Side-chain swaps in a minibinder against heat shock protein 15

The target was heat shock protein 15 from Gammaproteobacteria.

Target sequence: MSDMQGVRLDRWLWAARFFKTRRLAVEAINGGKVEVNGGRAKASKEVRIGFEVTVRKGPYEYQVVVTGLSERRGSAQQAAELYQEKPESIARREQLRAQLAVVPKPIMPEGRPDKKDRRRLASLKRGKF

Starting binder sequence: SPYTLEEQYEIVSASIEILNMIGVRLFDMGEDAAGAEYIVADIVEDLEALQAELAEEIKKENQ

Computed backbone of the complex, before any changes:
């Protein structure tokens, strides 16, 4: 049983599955997409149980209370145990989701590759899957 | 001999765990390893999709 006192913000965000990599978590923090206890924080900020974390991803905002600490990224179920989303945050996201569901989707520009296609091209230089 | 669905699930699950640990190391290595960190995360995402498919097939097999 480890005596965990705090976890770096960037690592906690990754472990909680808000971001796919720690590097993406750092980018979001530096870009002002993440707040801790109502303010900006550095990626190295230690998160503790009871802290409030706000994460902006795409059109959605998640306001959560830290309920668990982990330096490891487990299953989605284990990640969900690391936080509790505030009721008002859930309500706001559900309202926005309902609003976006009745709005016609914007037409995406043709010919723009996504990030996965660029990464796949780079990996092909080293050989086939 | 081919692996059972449960054996495939276990192999995929262990691979995901190992790759996530490697991702932690790649982050600690700094910016020169950023490309590798992103590649590992993409592989994990694909394996998680396969893991979910295997879990569903195991459920069907046990019904």
């Amino acid at each position: 049983m480890s005596d965990m006192q705090g976890v770096r913000l960037d690592r906690w965000l990754w472990a909680a599955r808000f971001f796919k990599t720690r590097r993406l978590a750092v980018e979001a923090i530096n870009g002002g997409k993440v707040e801790v206890n109502g303010g900006r924080a550095k990626a190295s900020k230690e998160v503790r149980i009871g802290f409030e974390v706000t994460v902006r991803k795409g059109p959605y905002e998640y306001q959560v209370v830290v309920t668990g600490l982990s330096e490891r990224r487990g299953s989605a179920q284990q990640a969900a145990e690391l936080y509790q989303e505030k009721p008002e945050s859930i309500a706001r996201r559900e309202q926005l989701r309902a609003q976006l569901a009745v709005v016609p989707k914007p037409i995406m520009p043709e010919g723009r590759p996504d990030k996965k296609d660029r990464r796949r091209l780079a990996s092909l230089k080293r050989g086939k899957f | 001999s081919p692996y059972t669905l449960e054996e495939q699930y276990e192999i995929v699950s262990a691979s995901i765990e190992i790759l996530n640990m490697i991702g932690v190391r790649l982050f600690d290595m700094g910016e020169d390893a950023a490309g590798a960190e992103y590649i590992v995360a993409d592989i994990v995402e694909d394996l998680e999709a396969l893991q979910a498919e295997l879990a569903e097939e195991i459920k069907k097999e046990n019904q």

Every structure and every effect on binding described here was computed, and none was measured.

1. The first variant combined N20Q, A41V and E45D, and predicted affinity fell sharply. In the parent, the best design so far, N20 on helix 1 lay against target W14 and R73. On helix 2, A41 grazed target K20 and T21, and E45 formed a salt bridge with target K20. The variant could not be placed reliably, so no single swap could be blamed, and the parent was kept.

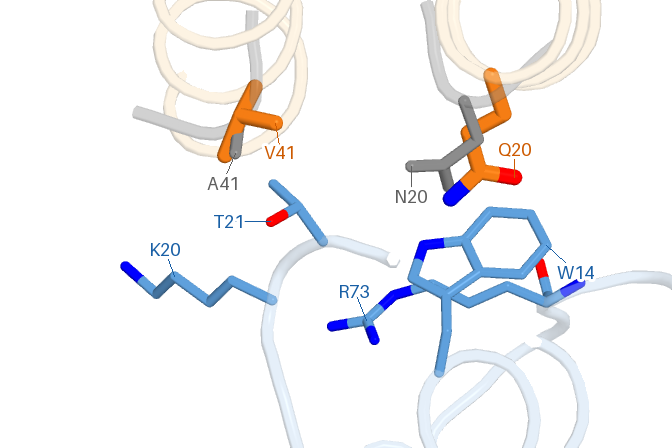
N20Q and A41V near target W14, K20, T21 and R73, with old side chains in gray, new ones in orange and target residues in blue. In every panel, a dashed line is a polar contact in that particular model; a bond that most other predictions lack is treated as absent in the text.

2. A41V alone also brought a large fall in predicted affinity. Alanine had only just reached target K20 and T21, and valine left no dependable binding geometry. Its branched side chain may have been too bulky for the way this parent sat.

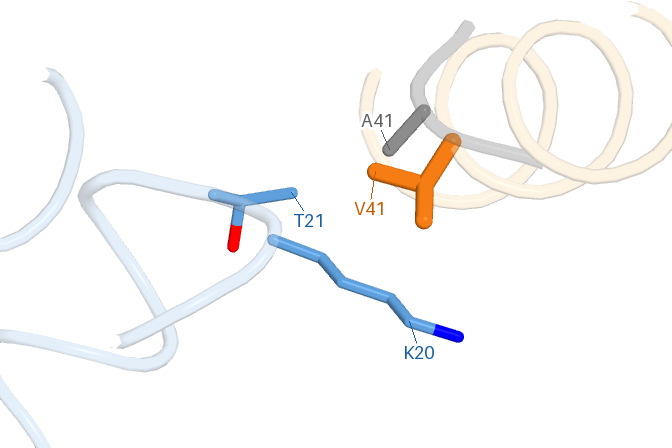
A41V beside target K20 and T21.

3. With N20Q alone, predicted affinity fell steeply. Glutamine kept the amide but added a methylene where asparagine had rested on target W14 and R73. The extra length may have disturbed that fit, though the modelled complex was too uncertain to show how.

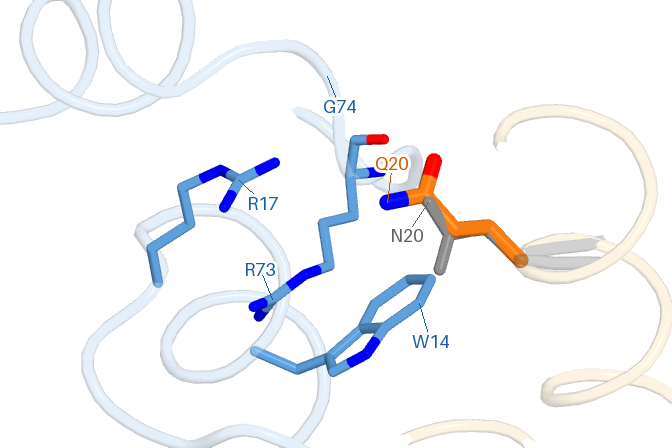
N20Q overlaid on the parent's pose, near target W14, R17, R73 and G74.

4. N20Q, E31K and E45D together lowered predicted affinity. Binder Q20 still lay against target W14 and R73, and D45 kept the salt bridge to target K20. The loop swap E31K, however, replaced a salt bridge to target R23 with a like charge, and binder E37 stopped packing against that arginine. This plausibly accounted for the fall, but the contacts did not explain why it was milder than with N20Q alone.

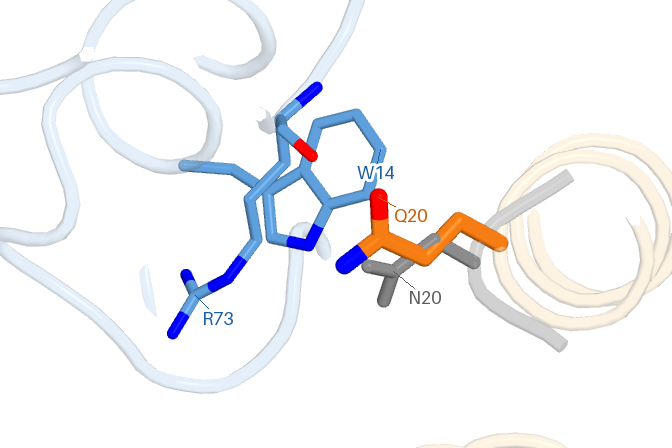
N20Q beside target W14 and R73.

5. The next variant carried G30P, E37L and I39V, and its predicted affinity fell far below the parent's. Binder G30 had made a backbone hydrogen bond to target R23, while E37 had touched target T21 and held R23 by both charge and a hydrogen bond to its backbone. Binder I39 had only brushed target R126. No reliable pose emerged, perhaps because a stiff proline and an uncharged leucine undid the hold on target R23.

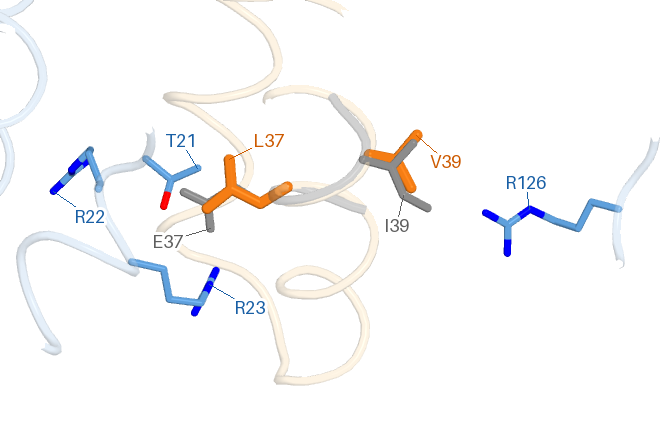
E37L and I39V overlaid on the parent's pose, with target T21, R22, R23 and R126.

6. D42T caused a fall in predicted affinity. The aspartate had formed salt bridges with target K20 and R119, which neutral threonine could not replace. Lost charge pairing was the likely cause, although the variant's placement was uncertain. The starting design remained the parent.

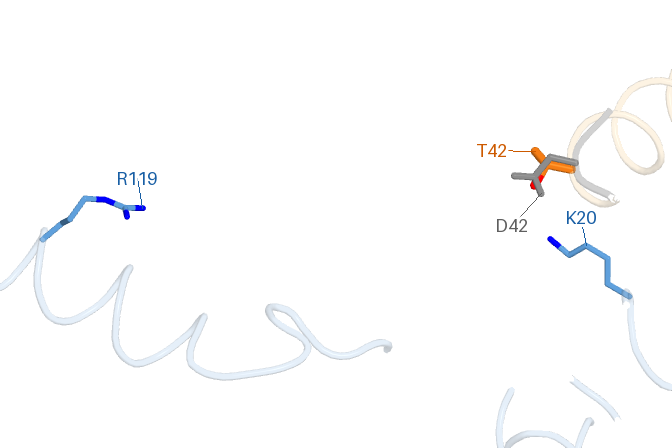
D42T beside target K20 and R119.

7. With V24E, E45D and E48F, predicted affinity rose sharply, and this variant became the parent. Binder position 24 traded packing against target R11 and W14 for a salt bridge with R11. The shorter D45 paired with target R17 and R73 as well as K20, while F48 gave up a salt bridge to target R17 and laid its ring against target G74 and S75. The binder also shifted: its Y38 reached target K20, its N20 left target W14, and its loop exchanged polar bonds to target R23 for simple packing. Acids seemed better matched to this basic surface, but the swaps shared the credit.

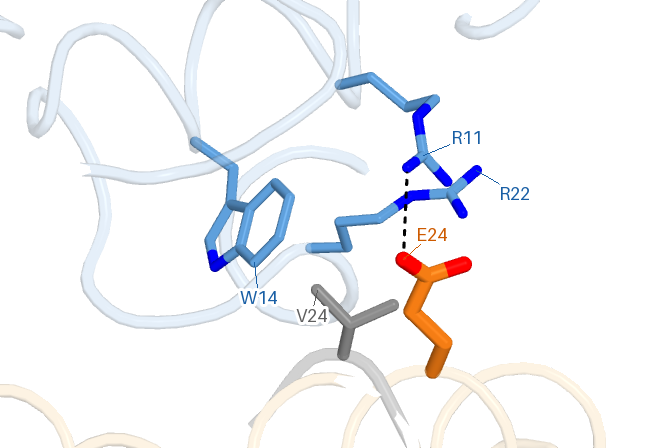
V24E near target R11, W14 and R22.

8. D45S lowered predicted affinity and was dropped. Serine barely reached target K20, the salt bridges to target R17, K20 and R73 disappeared, and the binder moved. A small polar group was apparently no substitute for a negative charge in this cluster.

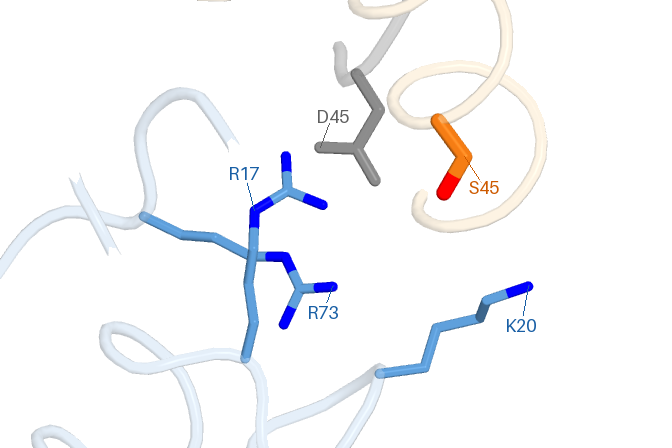
D45S among target R17, K20 and R73.

9. A41V, made on the current parent, raised predicted affinity and was carried forward. Alanine had packed against target K20 alone, whereas valine also reached target T21 and R73 as the pose adjusted. The same swap had been very costly in variant 2, which suggested that the repositioning in variant 7 had made room for it.

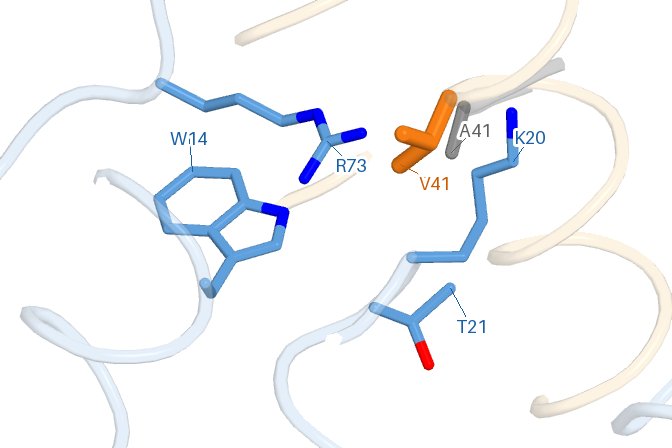
A41V near target W14, K20, T21 and R73.

10. After E24Y, predicted affinity fell. Tyrosine settled against target W14 but forfeited the salt bridge to target R11, and binder E31 lost its packing on target R23. Charge pairing at position 24 appeared to be worth more than the contact with target W14 that tyrosine, like the original valine, supplied.

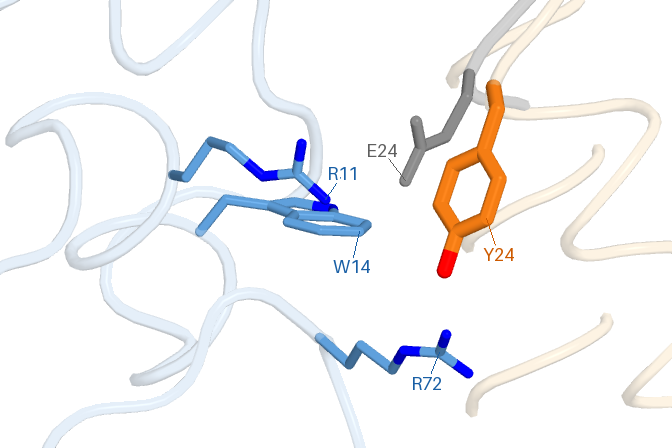
E24Y near target R11, W14 and R72.

11. Combining E37S, D45G and D46I produced a steep fall in predicted affinity. In the parent, E37 had hydrogen-bonded to the backbone of target R22, D45 had engaged the target's basic cluster, and D46 had paired with target K125. The variant had no trustworthy pose. Removing these acids probably cost much of the electrostatic attraction, and glycine may also have loosened helix 2.

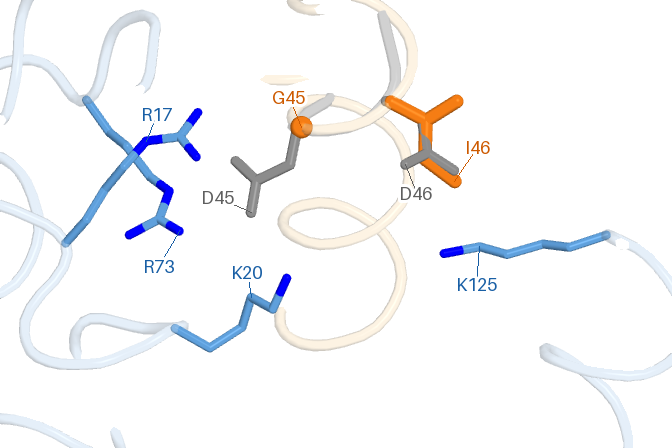
D46I and D45G overlaid on the parent's pose, with target R17, K20, R73 and K125.

12. F27L, E37V and D46T sent predicted affinity far down. The binder's F27 had lain across target R22, R23 and V26, a surface that the smaller leucine might have covered poorly. The other swaps removed the acids that had met the backbone of target R22 and the side chain of target K125. With no credible complex, these losses could not be told apart.

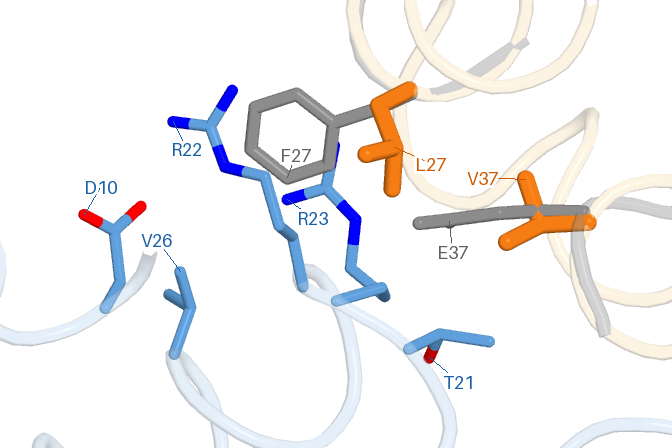
F27L and E37V overlaid on the parent's pose, with target D10, T21, R22, R23 and V26.

13. N20Q, E31K and A49P together raised predicted affinity, and all passed into the parent. Where asparagine had only skimmed target R72 and R73, glutamine hydrogen-bonded to R72 and to the backbone of R73. Binder K31 made less contact with target R23 than glutamate had, and position 49 had no persistent contact before or after. Glutamine's reach was the most visible gain, though it was not isolated here. Its poor showing in variant 3 suggested that any benefit depended on the altered pose or the accompanying swaps.

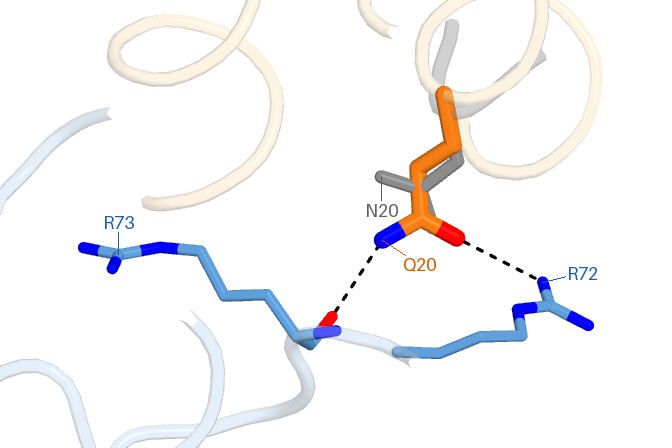
N20Q beside target R72 and R73.

14. The variant with Q20N, F27I and D46E showed a large fall in predicted affinity. It shortened the amide side chain that had reached target R72 and R73, removed the ring from target R22, R23 and V26, and lengthened the acid facing target K125. Its own placement was unresolved. As in variant 12, losing binder F27 was a plausible but unproven cause.

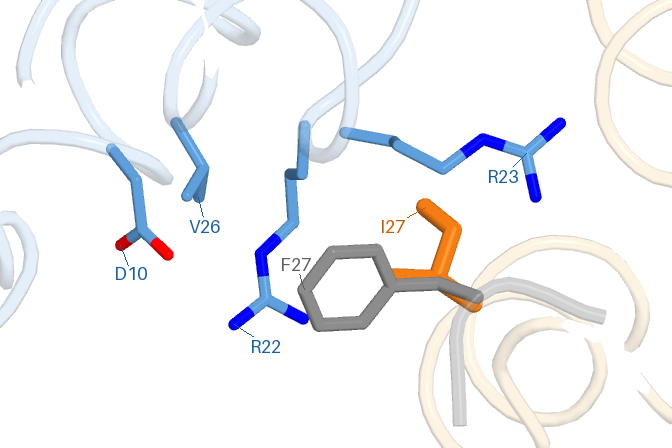
F27I near target D10, R22, R23 and V26.

15. D45W cut predicted affinity severely. A bulky, neutral indole replaced the acid between target R17, K20 and R73, and no convincing pose remained. The fall exceeded that seen with serine on an earlier parent, suggesting crowding on top of the lost charge.

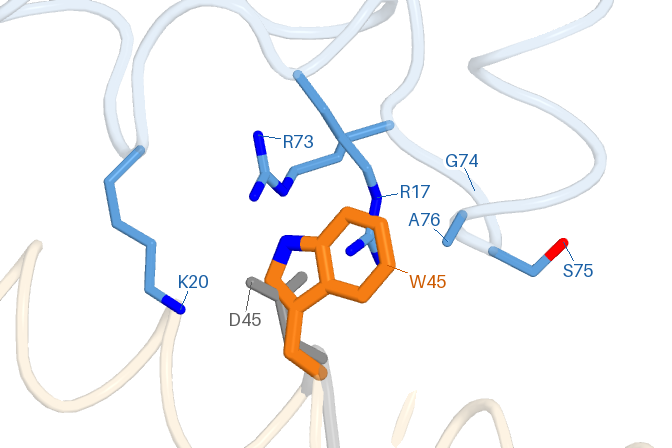
D45W overlaid on the parent's pose, with target R17, K20 and R73 to A76.

16. With K31T, Y38W and F48Y, predicted affinity fell a long way. Binder W38 kept contact with target K20 and T21 but lost tyrosine's packing on target L24 and R118. The pose shifted, and binder E17 lost its salt bridge to target R72. Binder Y48 gained a hydrogen bond to the backbone of target R73, while position 31 stayed marginal. A poor fit of the larger ring at 38 was one possible explanation.

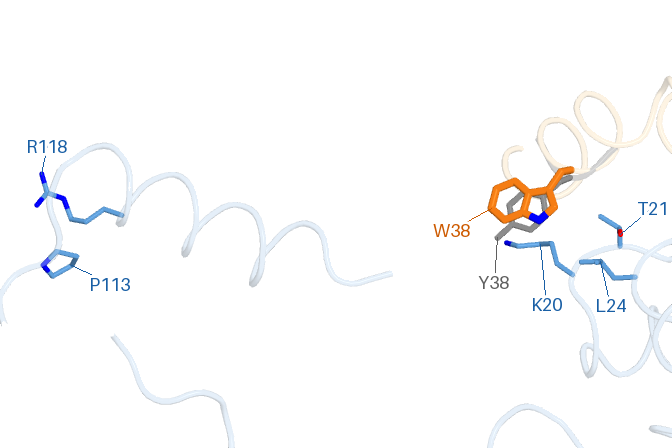
Y38W near target K20, T21, L24, P113 and R118.

17. D46N left predicted affinity essentially unchanged, and the parent was retained. Asparagine lost the salt bridge to target K125 and found no lasting replacement. That bridge therefore seemed dispensable, which pointed toward the other swaps as the main causes of the falls in variants 11, 12 and 14.

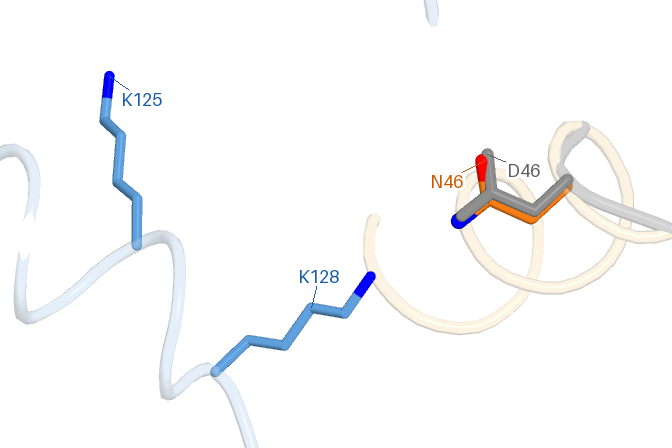
D46N near target K125 and K128.

18. With V41Q, predicted affinity held about level, and the swap was not adopted. Glutamine still lay against target K20 and R73, and it exchanged contact with target T21 for packing and a hydrogen bond with target W14. Meanwhile, binder Q20 lost its hydrogen bond to target R72, and binder F48 drew away from target R73. The gains and losses appeared to cancel.

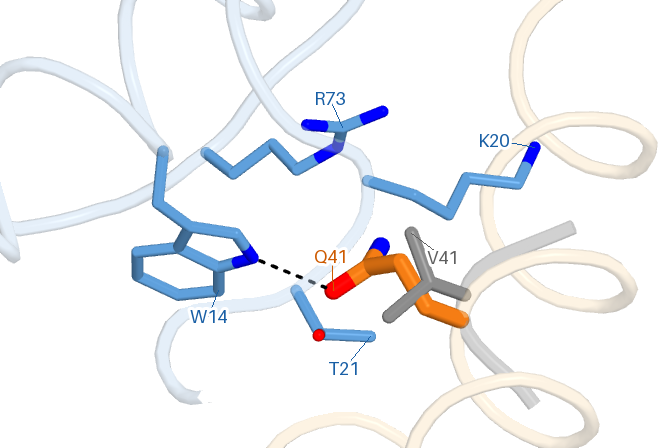
V41Q near target W14, K20, T21 and R73.

The best design was variant 13, which carried N20Q, V24E, E31K, A41V, E45D, E48F and A49P. Its interface was modelled with confidence, and its predicted affinity was far above that of the starting design.

Final binder sequence: SPYTLEEQYEIVSASIEILQMIGERLFDMGKDAAGAEYIVVDIVDDLFPLQAELAEEIKKENQ

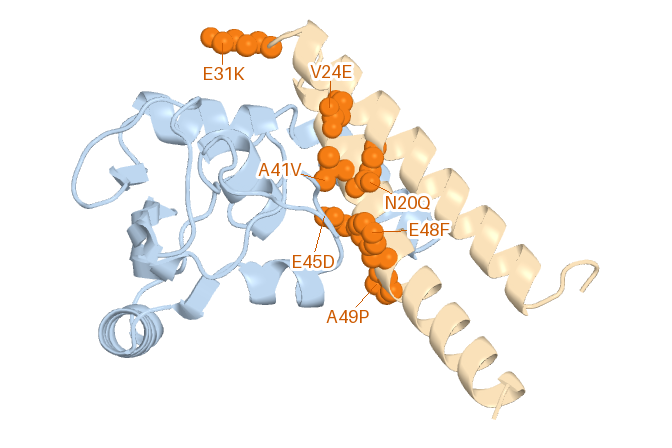
The final complex, with the target in pale blue, the binder in pale orange and side chains that differ from the start as orange spheres.

The predictions favored a binder that met this basic target with well-placed acids: at 45 for target R17, K20 and R73, at 24 for target R11, and at 42 for target K20. Binder E17 and E37 also stayed engaged, with target R72 and the backbone of target R22 respectively, though neither was tested alone. Aromatic rings supplied the packing, with binder F27 on target R22, R23 and V26, binder Y38 on target K20, T21, L24 and R118, and binder F48 on the target's R73 to S75 loop. In the later pose, valine or glutamine suited binder position 41 and glutamine fitted at 20, while the charge at 46 was optional.

The predictions disfavored neutral replacements for the binder's acids at 24, 42 and 45, especially a bulky one at 45, along with every combination that altered its F27, E37 or Y38. Added bulk at 20 and 41 was accepted only after other parts of the interface had changed, so a swap rejected on one parent could be worth repeating on another.